The site on this DUF2442 domain-containing protein poses a double chemical problem: the edge of a strand offers backbone groups that need hydrogen-bond partners, while the aliphatic and aromatic side chains beside it need a nonpolar cover. A 79-residue minibinder has to supply both. All structures and outcomes here come from computational prediction, and none is measured.

Target: MRWHDAPPVILTVDGDRIASWPLRFCGIMHPEVRQTSTEPGYPPGFEVYSIETSYDGEHWLSLPDALLTEELYEALARIGVDAETGAQERERSERQPMRGGE

Starting binder: SKKLKKELKKKLKENALESLEKPMSDEEAEEVADFLTKMLKGAGMSEKTIKKIVKKFKKKNEKAKKEGEPPMTFSLENQ

Predicted complex (target, then binder):
């Protein structure tokens, strides 16, 4: 399980930016399910497991459940898929994938 | 990819605003207040200032329950 960086979380009160904190997350990538003649395909997904922030870059705290919205999970999942997909494609090119399951 | 990144930022911003505009239960609000206190204290903010921010958050949450006033927001950076 790998940690990924996200854009910082911003706290705003009455239009004033009070704080900006780094954000990181981890989770499990679900593989792509390719379309067949009889079944629809599914894009790859990322199940977010933990979301953490830090006030000093060293101490990491979980976000409270009240701040964990569906849209936040979806956004982080997209970032996670992009990060994992990019790494997998780079690894395939380096490993010469024609040998992988011949 | 610029277009996708822009749409993602807009969606996160809308979600964060909607999340905080929706009133929290007293239990949820206390959880967020405790979180804010830990984060602001760790960042070196004075206890007096932290109490003001937390009190304002709780006041905004009560107004959201009654009047629908805009709450404080938590959002991913829109850079």
């Amino acid at each position: 399980m790998r940690w990924h960086d996200a854009p910082p979380v911003i706290l705003t009160v009455d239009g004033d930016r009070i704080a900006s904190w780094p954000l990181r997350f981890c989770g499990i990538m679900h593989p792509e399910v390719r379309q067949t003649s009889t079944e629809p395909g599914y894009p790859p997904g990322f199940e977010v497991y933990s979301i953490e922030t830090s006030y000093d870059g060293e101490h990491w705290l979980s976000l409270p459940d009240a701040l964990l919205t569906e849209e936040l999970y979806e956004a982080l999942a997209r970032i996670g898929v992009d990060a994992e997909t990019g790494a997998q494609e780079r690894e395939r090119s380096e490993r010469q994938p024609m040998r992988g399951g011949e | 990819s610029k277009k996708l990144k822009k749409e993602l930022k807009k969606k996160l911003k809308e979600n964060a605003l909607e999340s905080l505009e929706k009133p929290m239960s007293d239990e949820e609000a206390e959880e967020v207040a405790d979180f804010l206190t830990k984060m602001l204290k760790g960042a070196g903010m004075s206890e007096k200032t932290i109490k003001k921010i937390v009190k304002k958050f709780k006041k905004k949450n009560e107004k959201a329950k009654k009047e629908g006033e805009p709450p404080m927001t938590f959002s991913l950076e829109n850079q």

Initially, the binder's second helix covers target W21, L61 and L67, and its C-terminal strand pairs with target P8, I10 and T12. Swaps always name binder residues, and each trial builds on the working design, the best so far.

Trial 1 combines N15Q, at a position without steady contacts, with F74Y, whose phenylalanine lies against target V9, L11, W21 and L67. Calculations indicate that the pair is neutral toward complex formation. Y74 trades target W21 for L72 and hydrogen-bonds to the L67 backbone, which may offset the cost of burying a hydroxyl.

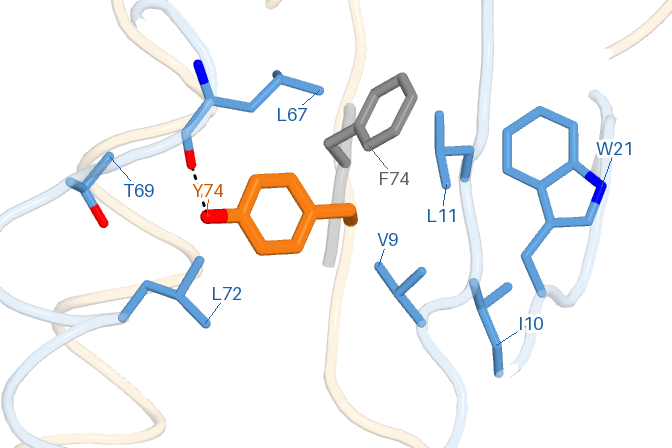
F74Y near target V9, L11, W21 and L67, with the old side chain gray, the new one orange and target residues blue. Dashes in these pictures mark polar contacts in a single prediction; the discussion ignores those that don't recur across predictions.

Trial 2 makes K9R, T73N and E77T. K9 has no steady partner, while T73 and E77 pair through their backbones with target T12 and P8. With these swaps we see tighter predicted binding, and all are kept. N73 now pairs with target D14 and T77 with I10, so the strand has slid by two residues. This register may fit better, though no swap can be credited alone.

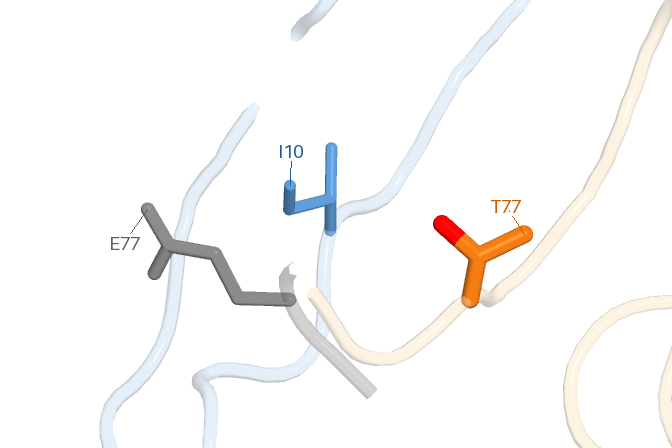
E77T beside target I10, with the old binder overlaid on the new pose.

Trial 3 tests F35I and K56M. F35 covers target T53, L63, P64 and L67; K56 touches target V13 and forms a salt bridge with D14. Modelled binding is far worse than the working design's. No reliable pose emerges, and losing either the broad ring or the charge pair could be responsible.

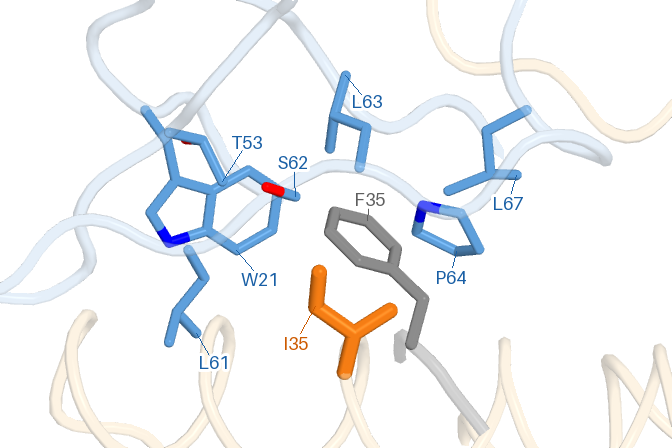
F35I among target T53, L63, P64 and L67.

Trial 4 brings A43L, F74Y and T77E. A43 grazes target Y55, F74 now touches target L11 and V13, and T77 pairs with target I10. Predicted binding strength seems lower. L43 reaches target W21, but Y74 and E77 hold no steady contacts, suggesting a loosened strand. Both were accommodated in the earlier register, so context probably matters.

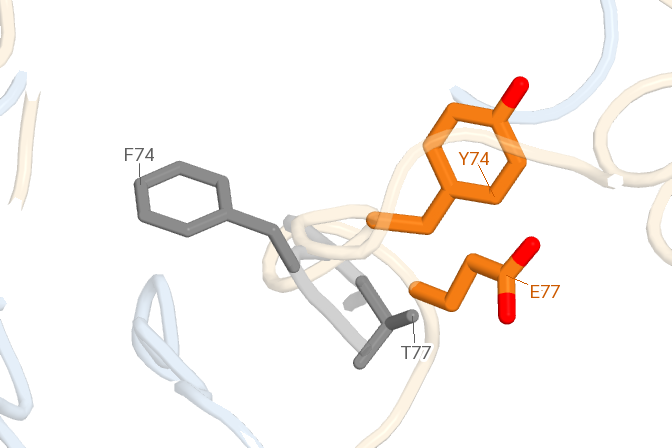
F74Y and T77E, with the old binder overlaid on the new pose and no target residue close enough to draw.

Trial 5 introduces V32W, where valine touches target L67, and K56Y, at the lysine paired with target D14. Set against the working design, the variant is computed to bind less well. Its placement is uncertain; tryptophan may crowd the helix face, and tyrosine cannot preserve the salt bridge.

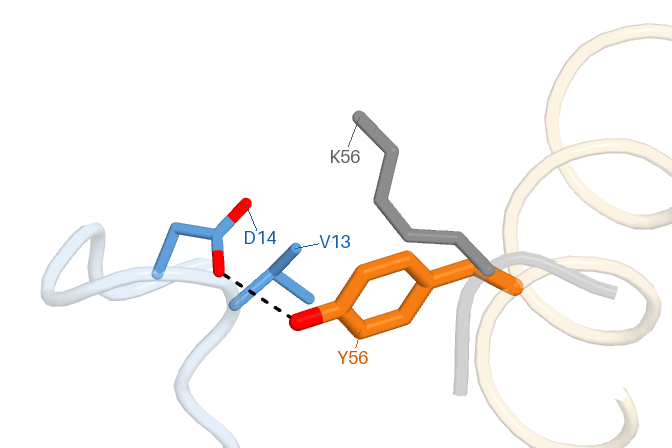
K56Y near target V13 and D14.

Trial 6 joins K6R, at a lysine without steady contacts, to A43S, at the alanine skimming target Y55. Calculations indicate that the pair favors complex formation, and both carry forward. S43 hydrogen-bonds to target W21, and binder L40 gains target L11. A small hydroxyl plausibly suits this edge of the nonpolar patch, although R6 may contribute.

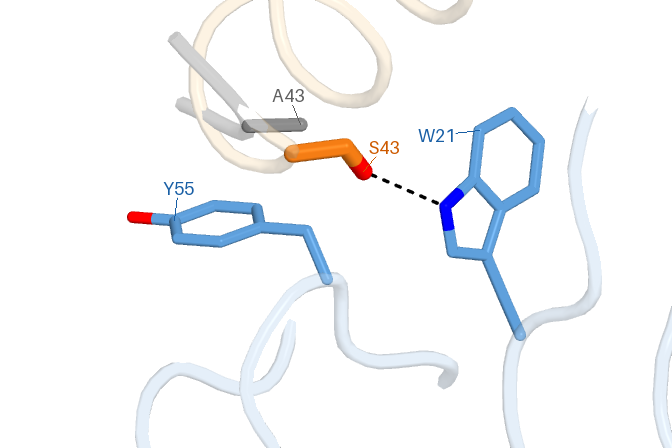
A43S near target W21 and Y55.

Trial 7 makes K5R and E28Y; K5 brushes target D82, and E28 rests on target A66. The model shows tighter binding, so both enter the working design. Y28 still touches A66, R5 has no steady partner, and some contacts elsewhere disappear. The contacts do not explain the gain.

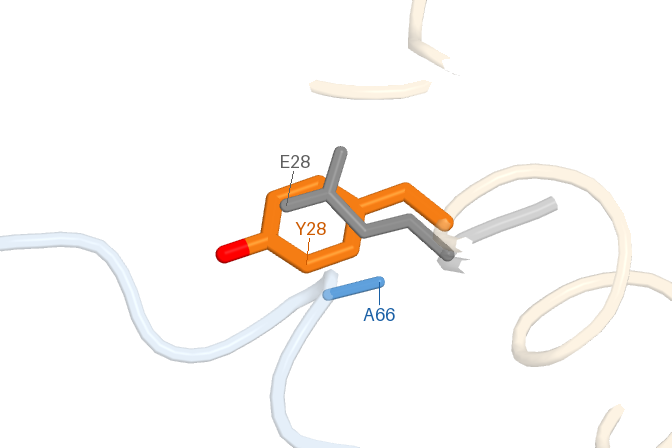
E28Y beside target A66.

Trial 8 combines L36F, F74V and N78L. L36 touches target L11, F74 touches target L11 and V13, and N78 hydrogen-bonds to the target P7 backbone. Predicted binding is far worse than that of the working design. The pose shifts: F36 adds target L67, V74 makes only glancing contacts, and L78 meets target L72. The larger ring at 36 may displace the helix, but its effect is not isolated.

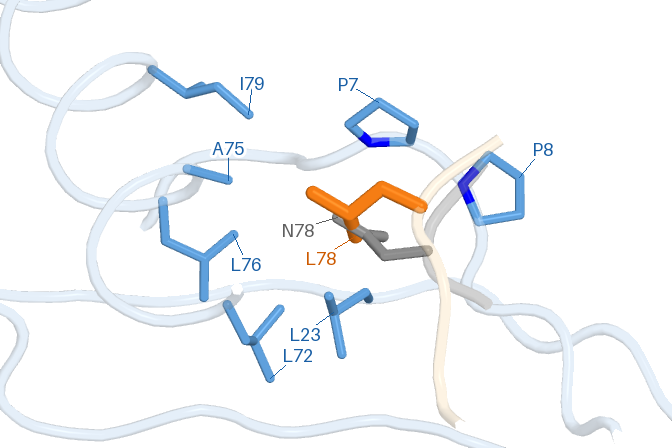
N78L near target P7, L23, L72 and A75.

Trial 9 tests K13N, M39Y and Q79H. K13 has no steady partner, M39 nestles among target W21, T53, S54 and Y55, and Q79 hydrogen-bonds to target P8 and R17. Computed binding strength seems far lower. The binder cannot be placed with confidence. A rigid tyrosine may not fit where methionine bends, though Q79H could also cost polar contacts.

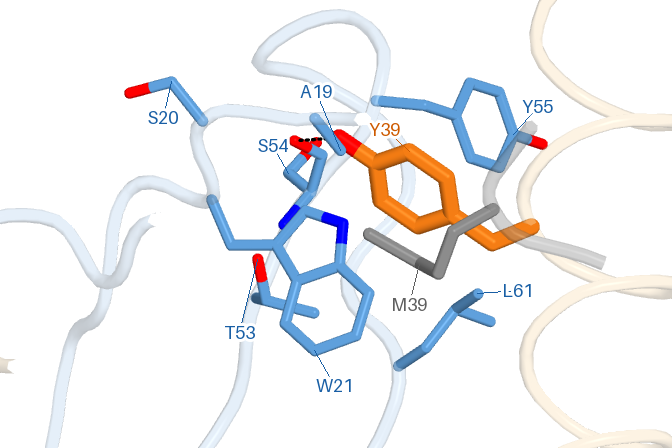
M39Y among target W21, T53, S54 and Y55.

Trial 10 brings L20A, F74V and N78I. L20 grazes target L67, F74 lies on target L11 and V13, and N78 bonds to the target P7 backbone. Against the working design, predicted binding is superior, and all three are kept. In a shifted pose, A20 has no steady contact, V74 meets target L67, and I78 settles among target P7, V9, L72 and A75. Isoleucine appears to fill this nonpolar pocket more fully than leucine did. F74V also featured in trial 8, so its company evidently matters.

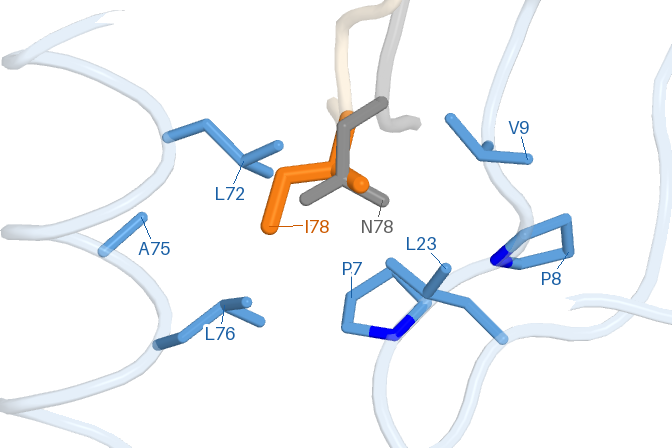
N78I among target P7, V9, L72 and A75.

Trial 11 makes E21L, M24F and K38E. E21 has no steady contact, M24 touches target A66, and K38 touches target L61. Calculations indicate no real change in complex formation. L21 finds no partner, F24 adds target L67, and E38 retains L61, probably through the methylene groups it shares with lysine.

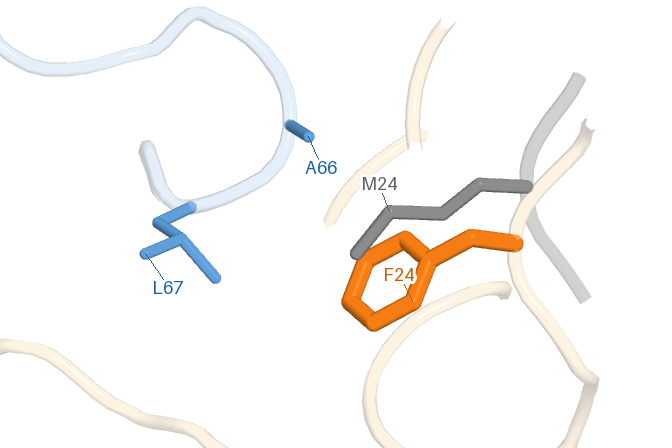
M24F beside target A66 and L67.

Trial 12 takes only M24F and K38E, again at the contacts with target A66 and L61. We see steady predicted binding. The new contacts match trial 11, suggesting that position 21 matters little.

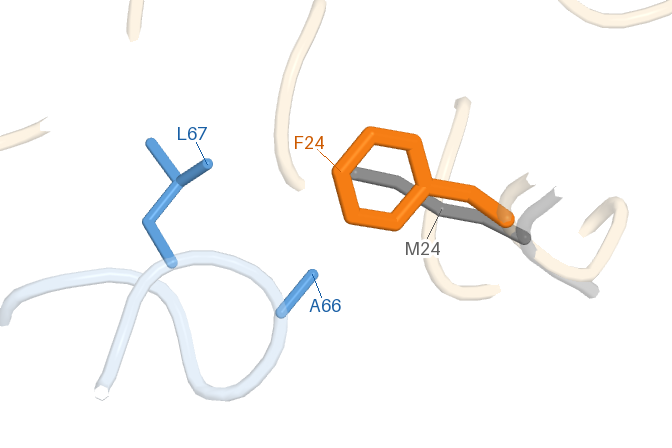
M24F near target A66 and L67.

Trial 13 pairs M24F with Y28E, replacing two residues that touch target A66. Modelled binding is on par with the working design. F24 again reaches target L67 and E28 keeps A66, while binder I78 loses target V9. Tyrosine at 28 appears dispensable here.

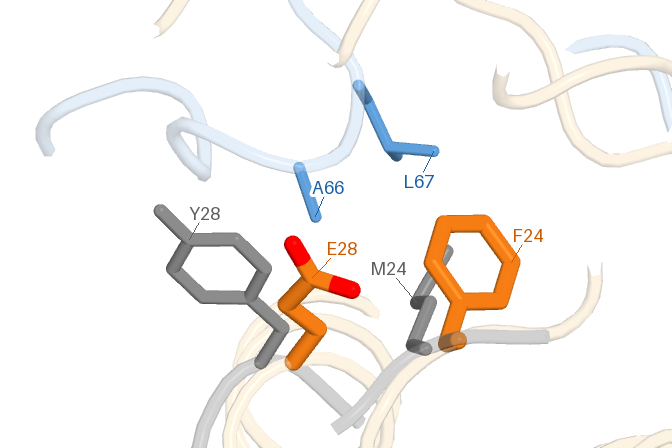
M24F and Y28E near target A66 and L67.

Trial 14 combines M24F, Y28E and K38E, covering the contacts with target A66 and L61. Predicted binding strength seems level with the working design. Those contacts survive and F24 adds target L67, consistent with a tolerant interface rim.

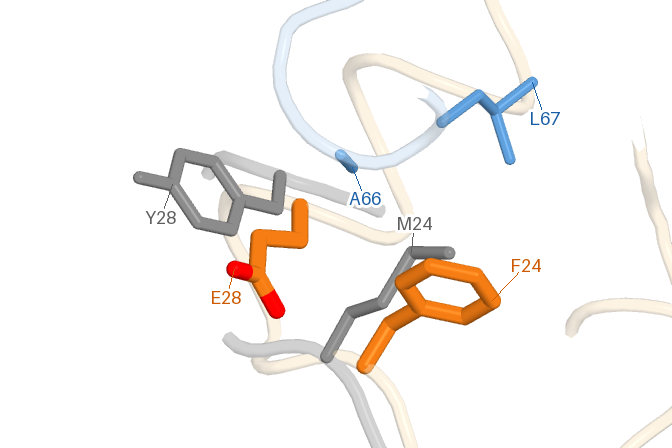
M24F and Y28E beside target A66 and L67.

Trial 15 tests L40A and Q79A; L40 rests against target W21, and Q79 against target I10. The variant's computed binding is far inferior. A40 loses steady contact, A79 pairs with the target P8 backbone, and binder I78 loses target V9. Uncovering the tryptophan is a likely cost, although Q79A may share the blame.

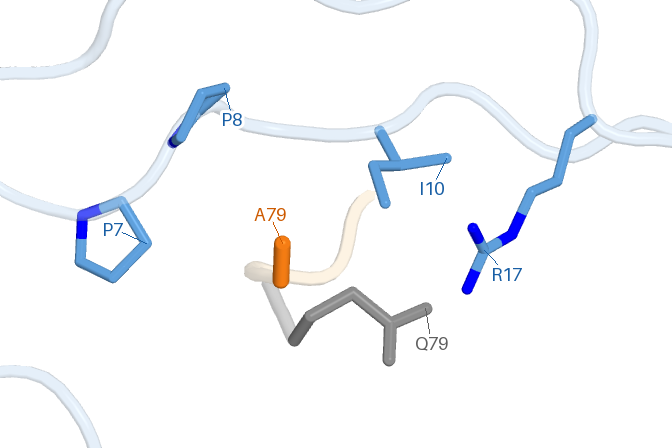
Q79A near target P8, I10 and R17.

Trial 16 joins K2N, which has no steady partner, to Y28E and K38E, which touch target A66 and L61. Calculations indicate a neutral effect on complex formation. Both contacts persist, so the tolerance at 28 and 38 apparently does not depend on F24.

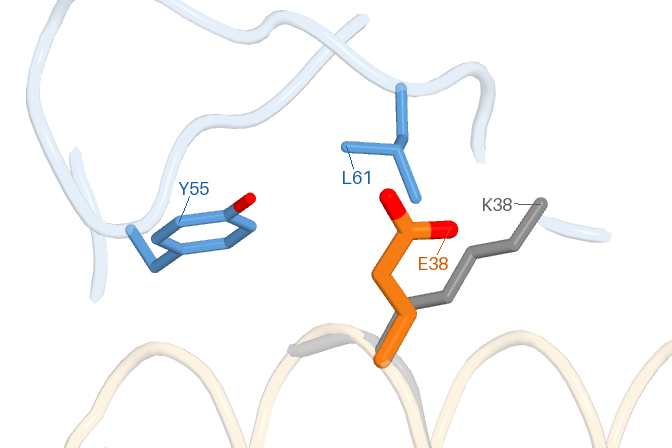
K38E near target Y55 and L61.

Trial 17 makes M72D, T77F and I78V. M72 touches target V13, T77 pairs with target I10, and I78 occupies the pocket by target P7. We see far looser predicted binding. The pose shifts: D72 has no steady contact, F77 keeps the backbone pairing, and V78 reaches only target L23 and L72. Placing a charge at a nonpolar contact and underfilling the pocket may both hurt.

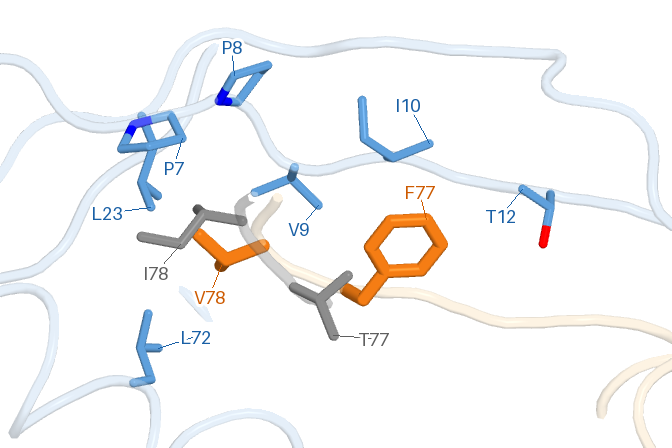
I78V and T77F near target P7, V9, I10, L23 and L72.

The best design overall is that of trial 10, carrying K5R, K6R, K9R, L20A, E28Y, A43S, T73N, F74V, E77T and N78I. It is predicted to bind far better than the start, with a confidently modelled interface.

Final binder: SKKLRRELRKKLKENALESAEKPMSDEYAEEVADFLTKMLKGSGMSEKTIKKIVKKFKKKNEKAKKEGEPPMNVSLTIQ

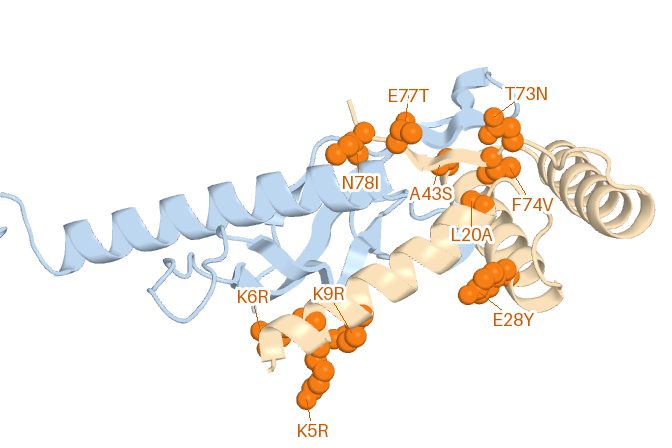
The final complex, with the target pale blue, the binder pale orange and side chains that differ from the start as orange spheres.

For this target, the predictions favor a strand whose positions 73, 75 and 77 pair with target D14, T12 and I10. Nonpolar side chains flank that pairing: M72 on target V13, V74 and L76 against target L67, and I78 in the pocket formed by target P7, V9, L72 and A75. On the helix, they favor aromatic F35 over target L63 and P64, flexible M39 and aliphatic L40 against target W21, compact V32 and L36, and small, polar S43 bonding to W21. In the final model, R6 and R9 also form salt bridges with target E47.

Positions 24, 28 and 38 tolerate the alternatives tried. Since the unfavorable swaps came in groups, the cautions are inferences: avoid extra bulk at 32, 36 and 39, smaller side chains at 35, 40 and 78, a charge at 72, and swaps that loosen the strand pairing.